User: A phenylalanine on a short target helix sits against several binder side chains at once. The target is a DNA binding HTH domain-containing protein from Sphingomonadaceae, and the binder is a 79-residue minibinder.

Target: MAQGAAISVEDLAFATGETAPITLPPANTTLEEEVTALERRRILEALERNGHNHTHTARDLGLSRVGLLKKVDRMGLR

Starting binder: SNLSPASRRLIRIYMGFYRANQRNYKRALRRFKLYLRAIKKEKDGTRRRDYIILARNARAYLRRARRVKRKLLAAIAAA

Predicted structure:
């Protein structure tokens, strides 16, 4: 939430990390783990918005249907 | 300067938040630098785009943390 000069409750929550919309990864998280997690989130969100229809989801993500199926299988997302 | 007990308590509370904010700022800065290096080195376009997304998120975090720092320092000074 945008704030003026005064400290707000939202600022204090941010300072502790309790409600930040953007969170830091856990300590020890590798860059590979972060990229995989981001990809997983993108695919899950696309599956949900497309009713888990793989053809529509692949189109939405700009992937081939086979490409999506390989990612879904690798990630255990069925 | 001669501070009341109420002011001393308030300063202690805000210093706690300040220290937490600065700890998180330093972590975000380290991650931001790692993402920038990864962007330079990554040959795969899809993976490079993901590092760019992560860098943008870290940058947004850094901007907010800097603003919160200023507000906390001002609150401490006014206490």
């Amino acid at each position: 939430m945008a704030q003026g000069a005064a400290i707000s409750v939202e600022d204090l929550a941010f300072a502790t990390g309790e409600t930040a919309p953007i969170t830091l990864p856990p300590a020890n998280t590798t860059l590979e783990e972060e990229v995989t997690a981001l990809e997983r989130r993108r695919i899950l969100e696309a599956l949900e918005r497309n009713g888990h229809n793989h053809t529509h989801t692949a189109r939405d993500l700009g992937l081939s249907r086979v490409g999506l199926l390989k990612k879904v299988d690798r990630m255990g997302l069925r | 300067s001669n501070l009341s007990p109420a002011s001393r308590r308030l300063i202690r509370i805000y210093m706690g938040f300040y220290r937490a904010n600065q700890r998180n700022y330093k972590r975000a800065l380290r991650r931001f630098k790692l993402y920038l290096r990864a962007i330079k080195k990554e040959k795969d376009g899809t993976r490079r785009r993901d590092y760019i997304i992560l860098a943008r998120n870290a940058r947004a975090y850094l901007r907010r943390a800097r603003r919160v720092k200023r507000k906390l320092l001002a609150a401490i000074a006014a206490a």

How do they meet?

Reply: The binder's two helices cover that residue, target Phe14, along with a loop around target Leu24 and a helix bearing target Val35 and Leu38. All structures and outcomes here are computed, not measured, and real binding may differ.

User: Binder Tyr61, in helix 2, rests against target Phe14, Ile22 and Leu24. Does tyrosine 61 to methionine help or hurt?

Reply: It hurts predicted binding. The candidate has no reliable placement, suggesting the ring is needed to bridge these hydrophobic residues.

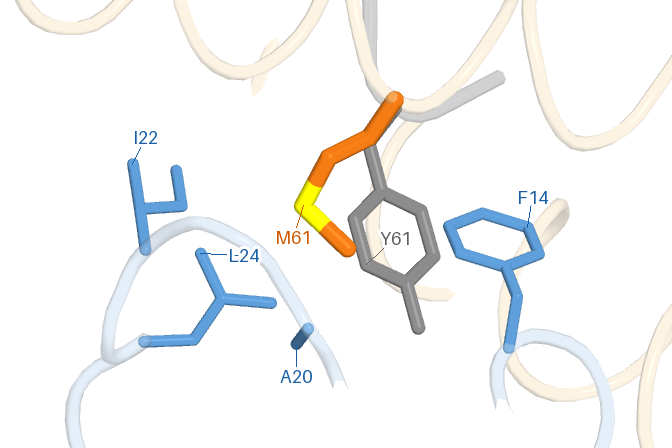
Tyrosine 61 to methionine, with the old side chain gray, the new one orange, and target residues including Phe14, Ile22 and Leu24 blue. Throughout, dashed lines are the polar contacts of just the one model drawn; some don't hold up in repeat predictions, and the text doesn't count them.

User: Next come phenylalanine 17 to tyrosine, arginine 31 to phenylalanine and valine 68 to alanine. On the target, the first touches Leu12, Ala15 and Thr16, the second salt-bridges Glu34, and the third meets Asp11 and Phe14. Agree or disagree: this beats the baseline?

Reply: Disagree; predicted binding is far worse. No dependable pose emerges. Losing the salt bridge may contribute, but no change is isolated.

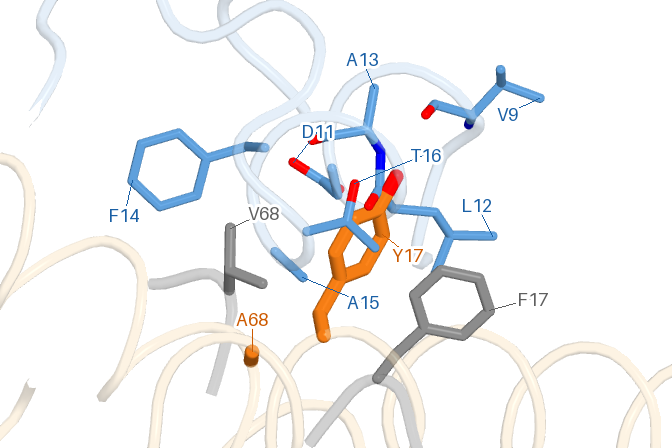
Phenylalanine 17 to tyrosine and valine 68 to alanine, overlaid on the earlier pose near target Leu12 and Phe14.

User: Consider aspartate 50 to leucine, tyrosine 51 to leucine and arginine 70 to lysine. Binder Asp50 touches target Val35 and Leu38 and pairs with Arg42, binder Tyr51 touches target Leu31 and Val35, and binder Arg70 lacks a steady partner. Does this candidate retain less affinity?

Reply: No, it is predicted to hold far more, and becomes the baseline. Both leucines keep those hydrophobic contacts, and binder Leu50 adds target Glu39. Removing a charge beside a greasy patch plausibly helps, though the three changes share the credit.

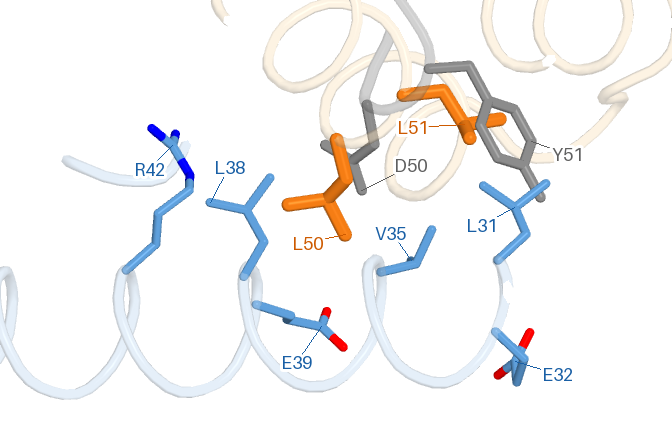
Aspartate 50 to leucine and tyrosine 51 to leucine beside target Leu31, Val35 and Leu38.

User: Binder Ala28, in helix 1, touches target Leu24. Tell me whether alanine 28 to valine affects binding.

Reply: It doesn't appear to in the prediction. Valine meets the same leucine, apparently gaining little from its extra carbons.

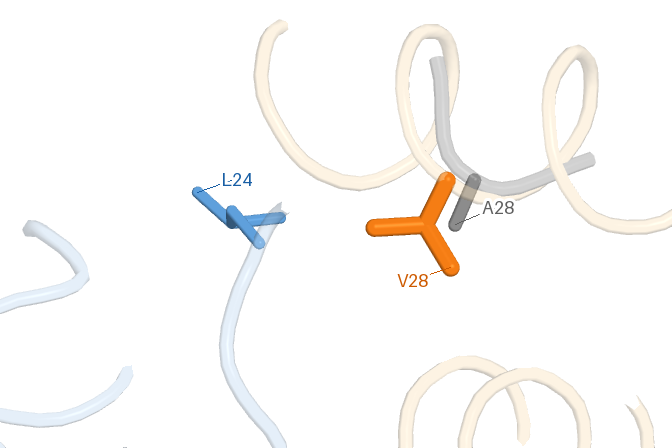
Alanine 28 to valine beside target Leu24.

User: Take tyrosine 14 to leucine, leucine 50 to histidine and arginine 64 to serine. On the target, the tyrosine touches Ile7 and Leu12, the leucine the Leu38 patch, and the arginine Phe14. Up, down or flat?

Reply: Down, as modelled. Binder Leu14 loses steady contact, while binder His50 trades target Val35 for a hydrogen bond to Arg42. Reduced hydrophobic coverage may be responsible.

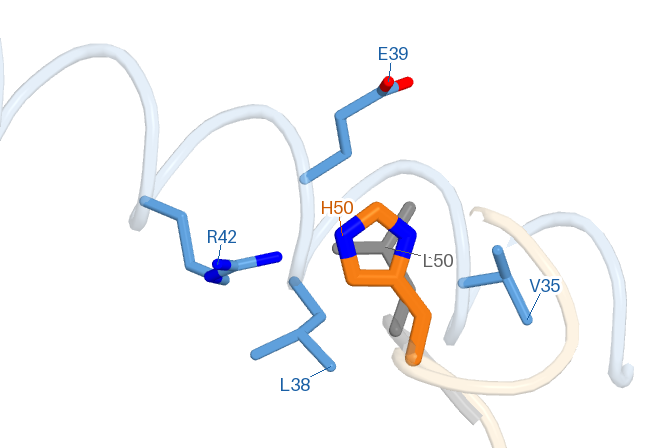
Leucine 50 to histidine near target Val35, Leu38 and Arg42.

User: Binder Phe17 lies against target Leu12, Ala15 and Thr16. Is phenylalanine 17 to leucine harmful or helpful?

Reply: Neither; the prediction is roughly neutral. Leucine keeps only target Ala15, so the ring seems dispensable.

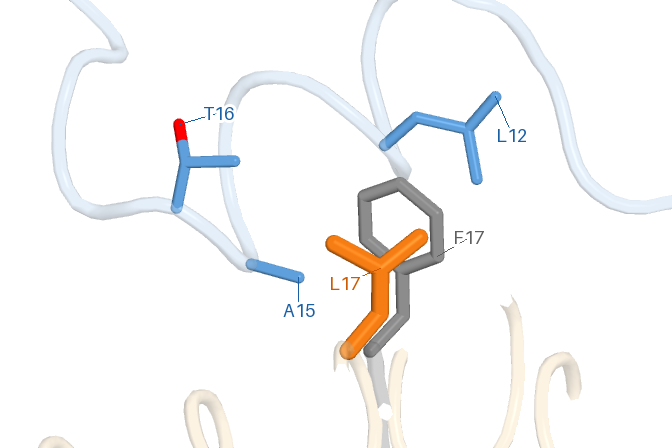
Phenylalanine 17 to leucine near target Leu12, Ala15 and Thr16.

User: Do leucine 50 to isoleucine, leucine 54 to tyrosine and asparagine 57 to leucine help or hurt? Both original leucines touch target Leu38, and the asparagine grazes target Ile22.

Reply: They hurt predicted binding greatly. Both new side chains at 50 and 54 still reach target Leu38, but binder Ile53 loses its grip. Crowding is possible, with no single culprit established.

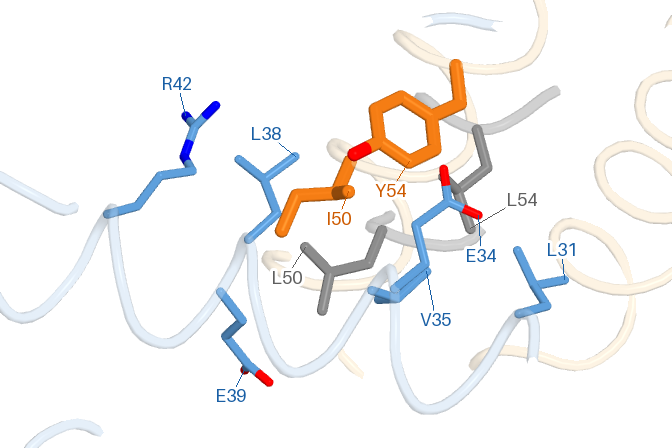
Leucine 50 to isoleucine and leucine 54 to tyrosine against target Glu34, Val35 and Leu38.

User: Binder Asn21 touches target Ala15, and their backbones hydrogen-bond. Agree or disagree: asparagine 21 to methionine beats the baseline?

Reply: Disagree; predicted binding is about equal. Methionine adds target Phe14, but that hydrogen bond and some neighboring contacts disappear, perhaps cancelling the gain.

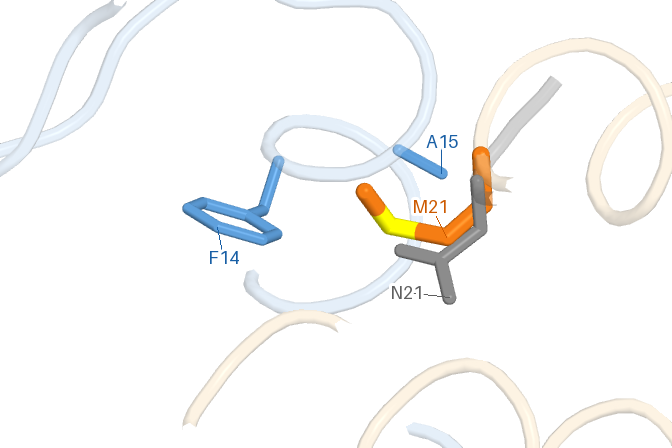
Asparagine 21 to methionine beside target Phe14 and Ala15.

User: Binder Leu54, in helix 2, sits on target Glu34 and Leu38. Does leucine 54 to phenylalanine leave less affinity?

Reply: Yes, less is predicted. The ring reaches target Val35, while binder Leu50 and Ile53 lose contacts. Its bulk may disturb how the helices fit together.

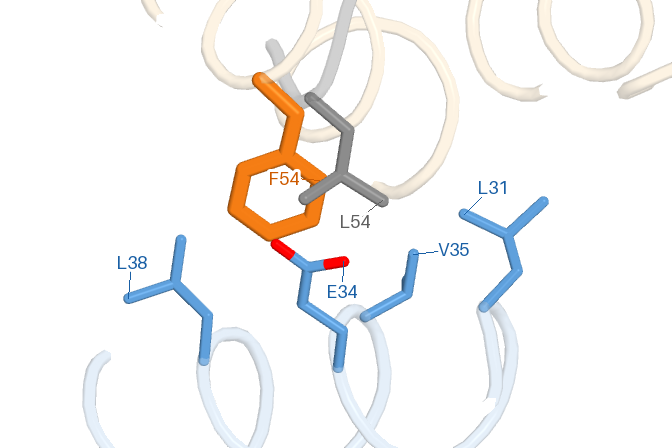
Leucine 54 to phenylalanine near target Glu34, Val35 and Leu38.

User: Binder Tyr61 now spans target Phe14, Ile22, Thr23 and Leu24. Tell me whether tyrosine 61 to asparagine affects binding.

Reply: It seems to: predicted binding weakens. Asparagine hydrogen-bonds to the backbone of target Pro21 but keeps only Ile22 of the old partners. A small polar group probably cannot replace the broad ring.

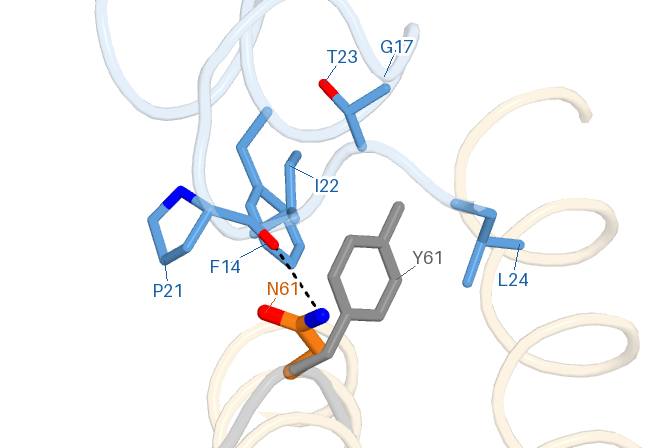
Tyrosine 61 to asparagine near target Phe14, Pro21 and Ile22.

User: Binder Arg27 leans on target Leu24 and hydrogen-bonds to the Pro25 backbone. Up, down or flat for arginine 27 to glutamate?

Reply: Flat, by prediction. Glutamate still touches target Leu24, suggesting that the positive charge and hydrogen bond matter little.

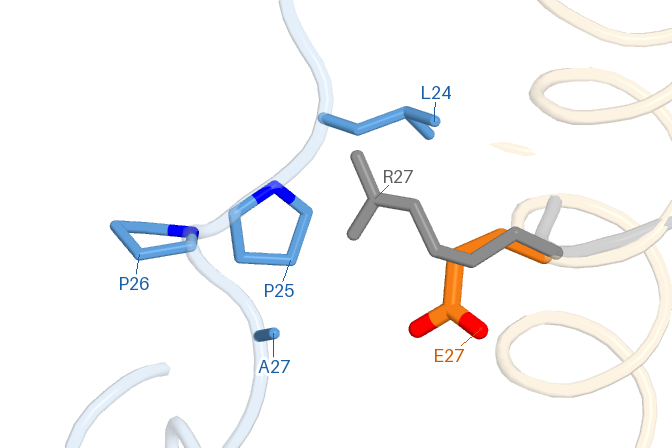
Arginine 27 to glutamate beside target Leu24 and Pro25.

User: Now tyrosine 35 to tryptophan, valine 68 to isoleucine and leucine 72 to isoleucine. On the target, the tyrosine touches Leu31 and hydrogen-bonds to Glu34, the valine meets Asp11 and Phe14, and the leucine Ile7. Harmful or helpful?

Reply: Very harmful in the prediction. All three keep their partners, but the hydrogen bond vanishes and some packing elsewhere is lost. The missing hydroxyl or the altered shapes could be responsible.

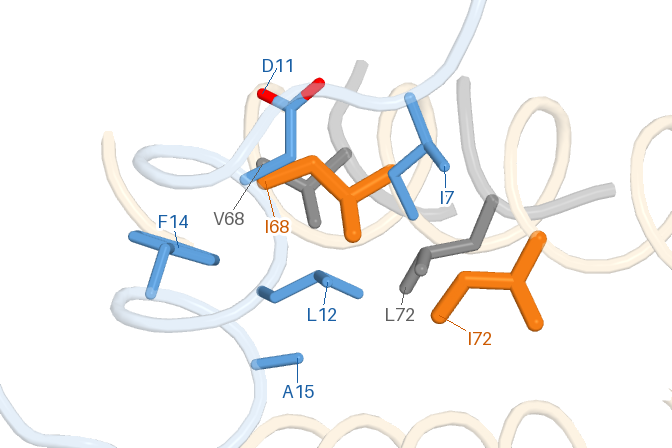
Valine 68 to isoleucine and leucine 72 to isoleucine near target Ile7, Asp11 and Phe14.

User: Binder Arg67 has no lasting target contact. Does arginine 67 to lysine help or hurt?

Reply: Neither, as computed. Lysine keeps the charge and also lacks a partner, which likely explains it.

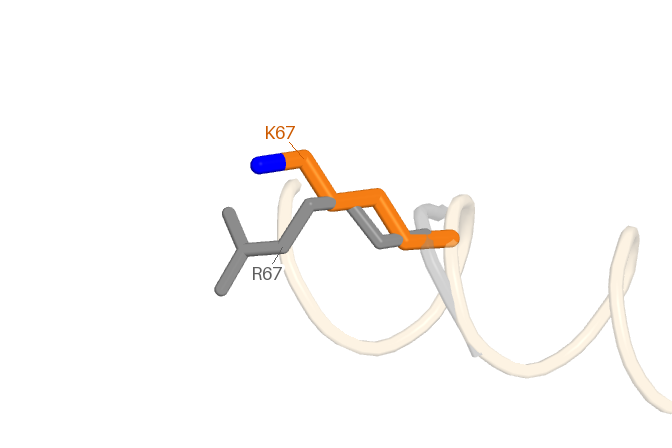
Arginine 67 to lysine, with no target residue close enough to draw.

User: Consider leucine 51 to isoleucine, alanine 60 to lysine and lysine 71 to alanine. On the target, the leucine touches Leu31 and Val35, the alanine brushes Ile22, and the lysine runs along Gly4 to Ile7 and salt-bridges Asp11. Agree or disagree: this beats the baseline?

Reply: Disagree; expected binding is about equal. Binder Ile51 makes only glancing contact, and binder Ala71 keeps just target Ile7. New contacts from helix 1 may compensate.

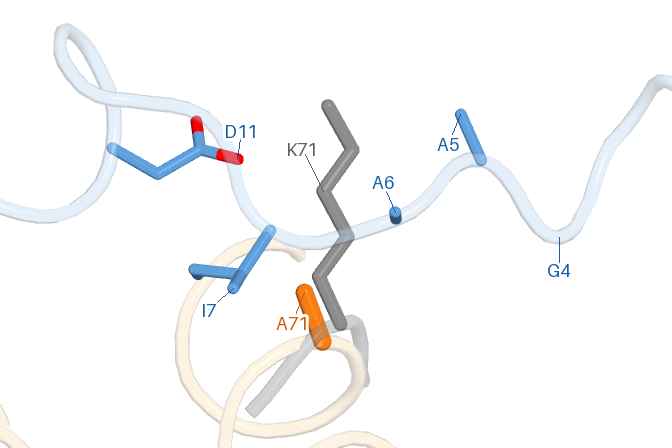
Lysine 71 to alanine near target Gly4, Ile7 and Asp11.

User: Next are threonine 46 to glutamine, arginine 47 to lysine and arginine 64 to lysine. The threonine skims target Glu39, Leu63 and Lys71, binder Arg47 pairs with target Glu32, and binder Arg64 touches target Phe14. Is less affinity retained?

Reply: No, about the same is predicted. The lysines preserve those partners, probably because their chemistry resembles arginine's. Added contacts with target Glu10 and Gly62 bring no evident benefit.

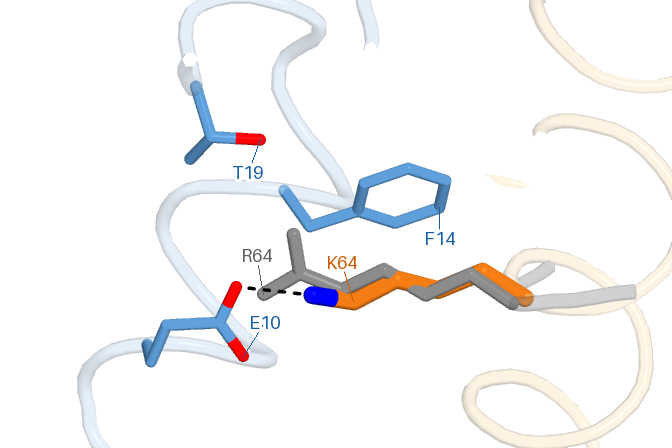
Arginine 64 to lysine beside target Glu10 and Phe14.

User: Tell me whether leucine 54 to methionine, at the contact with target Glu34 and Leu38, affects binding.

Reply: It seems to: modelled binding weakens. Like phenylalanine, methionine reaches target Val35 while binder Leu50 and Ile53 lose contacts. Leucine's shape may fit better, although the neutral valine at binder position 28 causes the same losses, so they cannot explain everything.

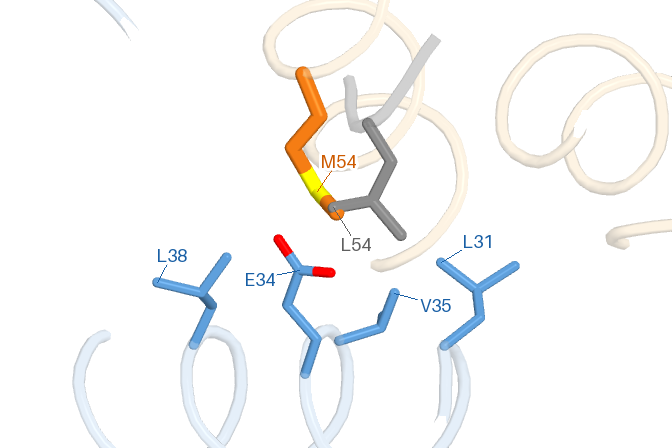
Leucine 54 to methionine near target Glu34, Val35 and Leu38.

User: Binder Leu50 touches target Val35, Leu38 and Glu39. Up, down or flat for leucine 50 to alanine?

Reply: Up, by prediction, making this the baseline. Alanine touches only target Leu38, while helix 1 gains contacts with target Ala27 and Leu31. A small nonpolar residue may let the surfaces settle together.

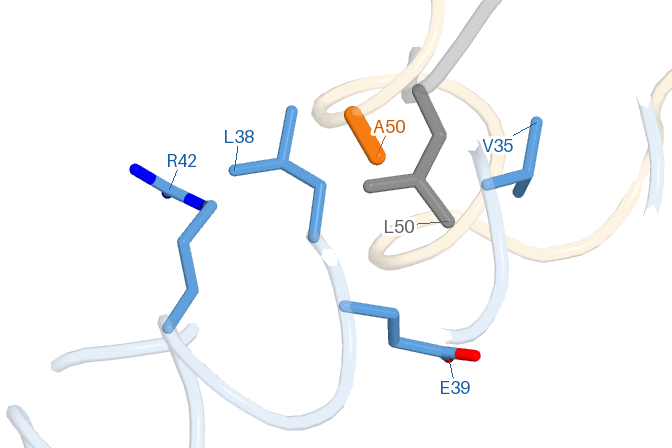
Leucine 50 to alanine near target Val35, Leu38 and Glu39.

User: Take alanine 28 to tyrosine, threonine 46 to serine and arginine 49 to lysine. On the target, the alanine touches Leu24, the threonine now hydrogen-bonds to Glu39 and Lys71, and the arginine lies near like-charged Arg42. Harmful or helpful?

Reply: Neither; roughly neutral as predicted. Tyrosine hydrogen-bonds to the target's loop backbone, serine loses the bond to target Lys71, and lysine still faces a positive charge. Gains and losses may balance.

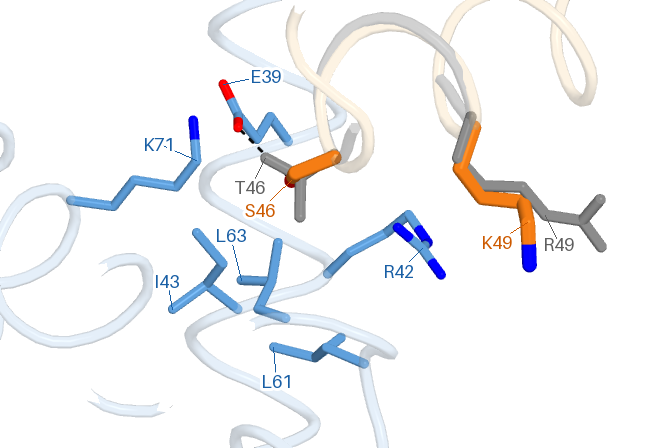
Threonine 46 to serine and arginine 49 to lysine near target Glu39, Arg42 and Lys71.

User: Which design comes out best?

Reply: The one carrying aspartate 50 to alanine, tyrosine 51 to leucine and arginine 70 to lysine, which is predicted to bind far better than the start.

Final binder: SNLSPASRRLIRIYMGFYRANQRNYKRALRRFKLYLRAIKKEKDGTRRRALIILARNARAYLRRARRVKKKLLAAIAAA

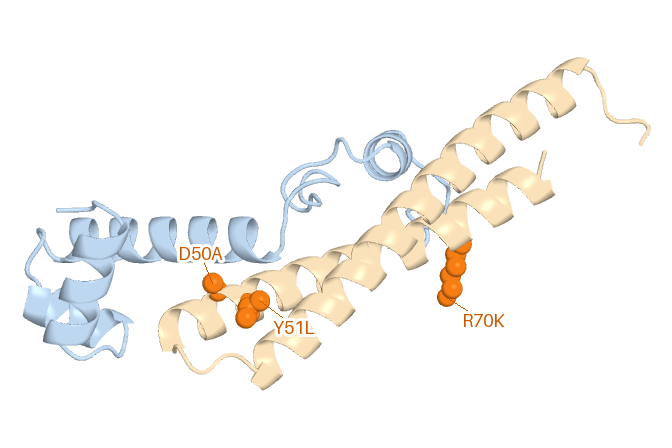
The final complex, with the target pale blue, the binder pale orange and the changed side chains as orange spheres.

User: What does this target want from a binder?

Reply: Against target Val35 and Leu38, the predictions favor compact nonpolar side chains: alanine at binder position 50 and leucine at 54, alongside leucine at 51, whose contribution is not isolated. They also favor binder Tyr61, whose ring spans target Phe14 and the Leu24 loop.

Binder Arg31 and Tyr35 supply polar bonds to target Glu34, while binder Val68 and Leu72 cover target Phe14 and Ile7. Keeping them looks prudent, though the evidence comes from combined changes. Binder positions 21, 27, 28 and 67 appear tolerant.

The predictions argue against methionine or asparagine at binder position 61, aromatic rings or methionine at 54, and probably aspartate at 50.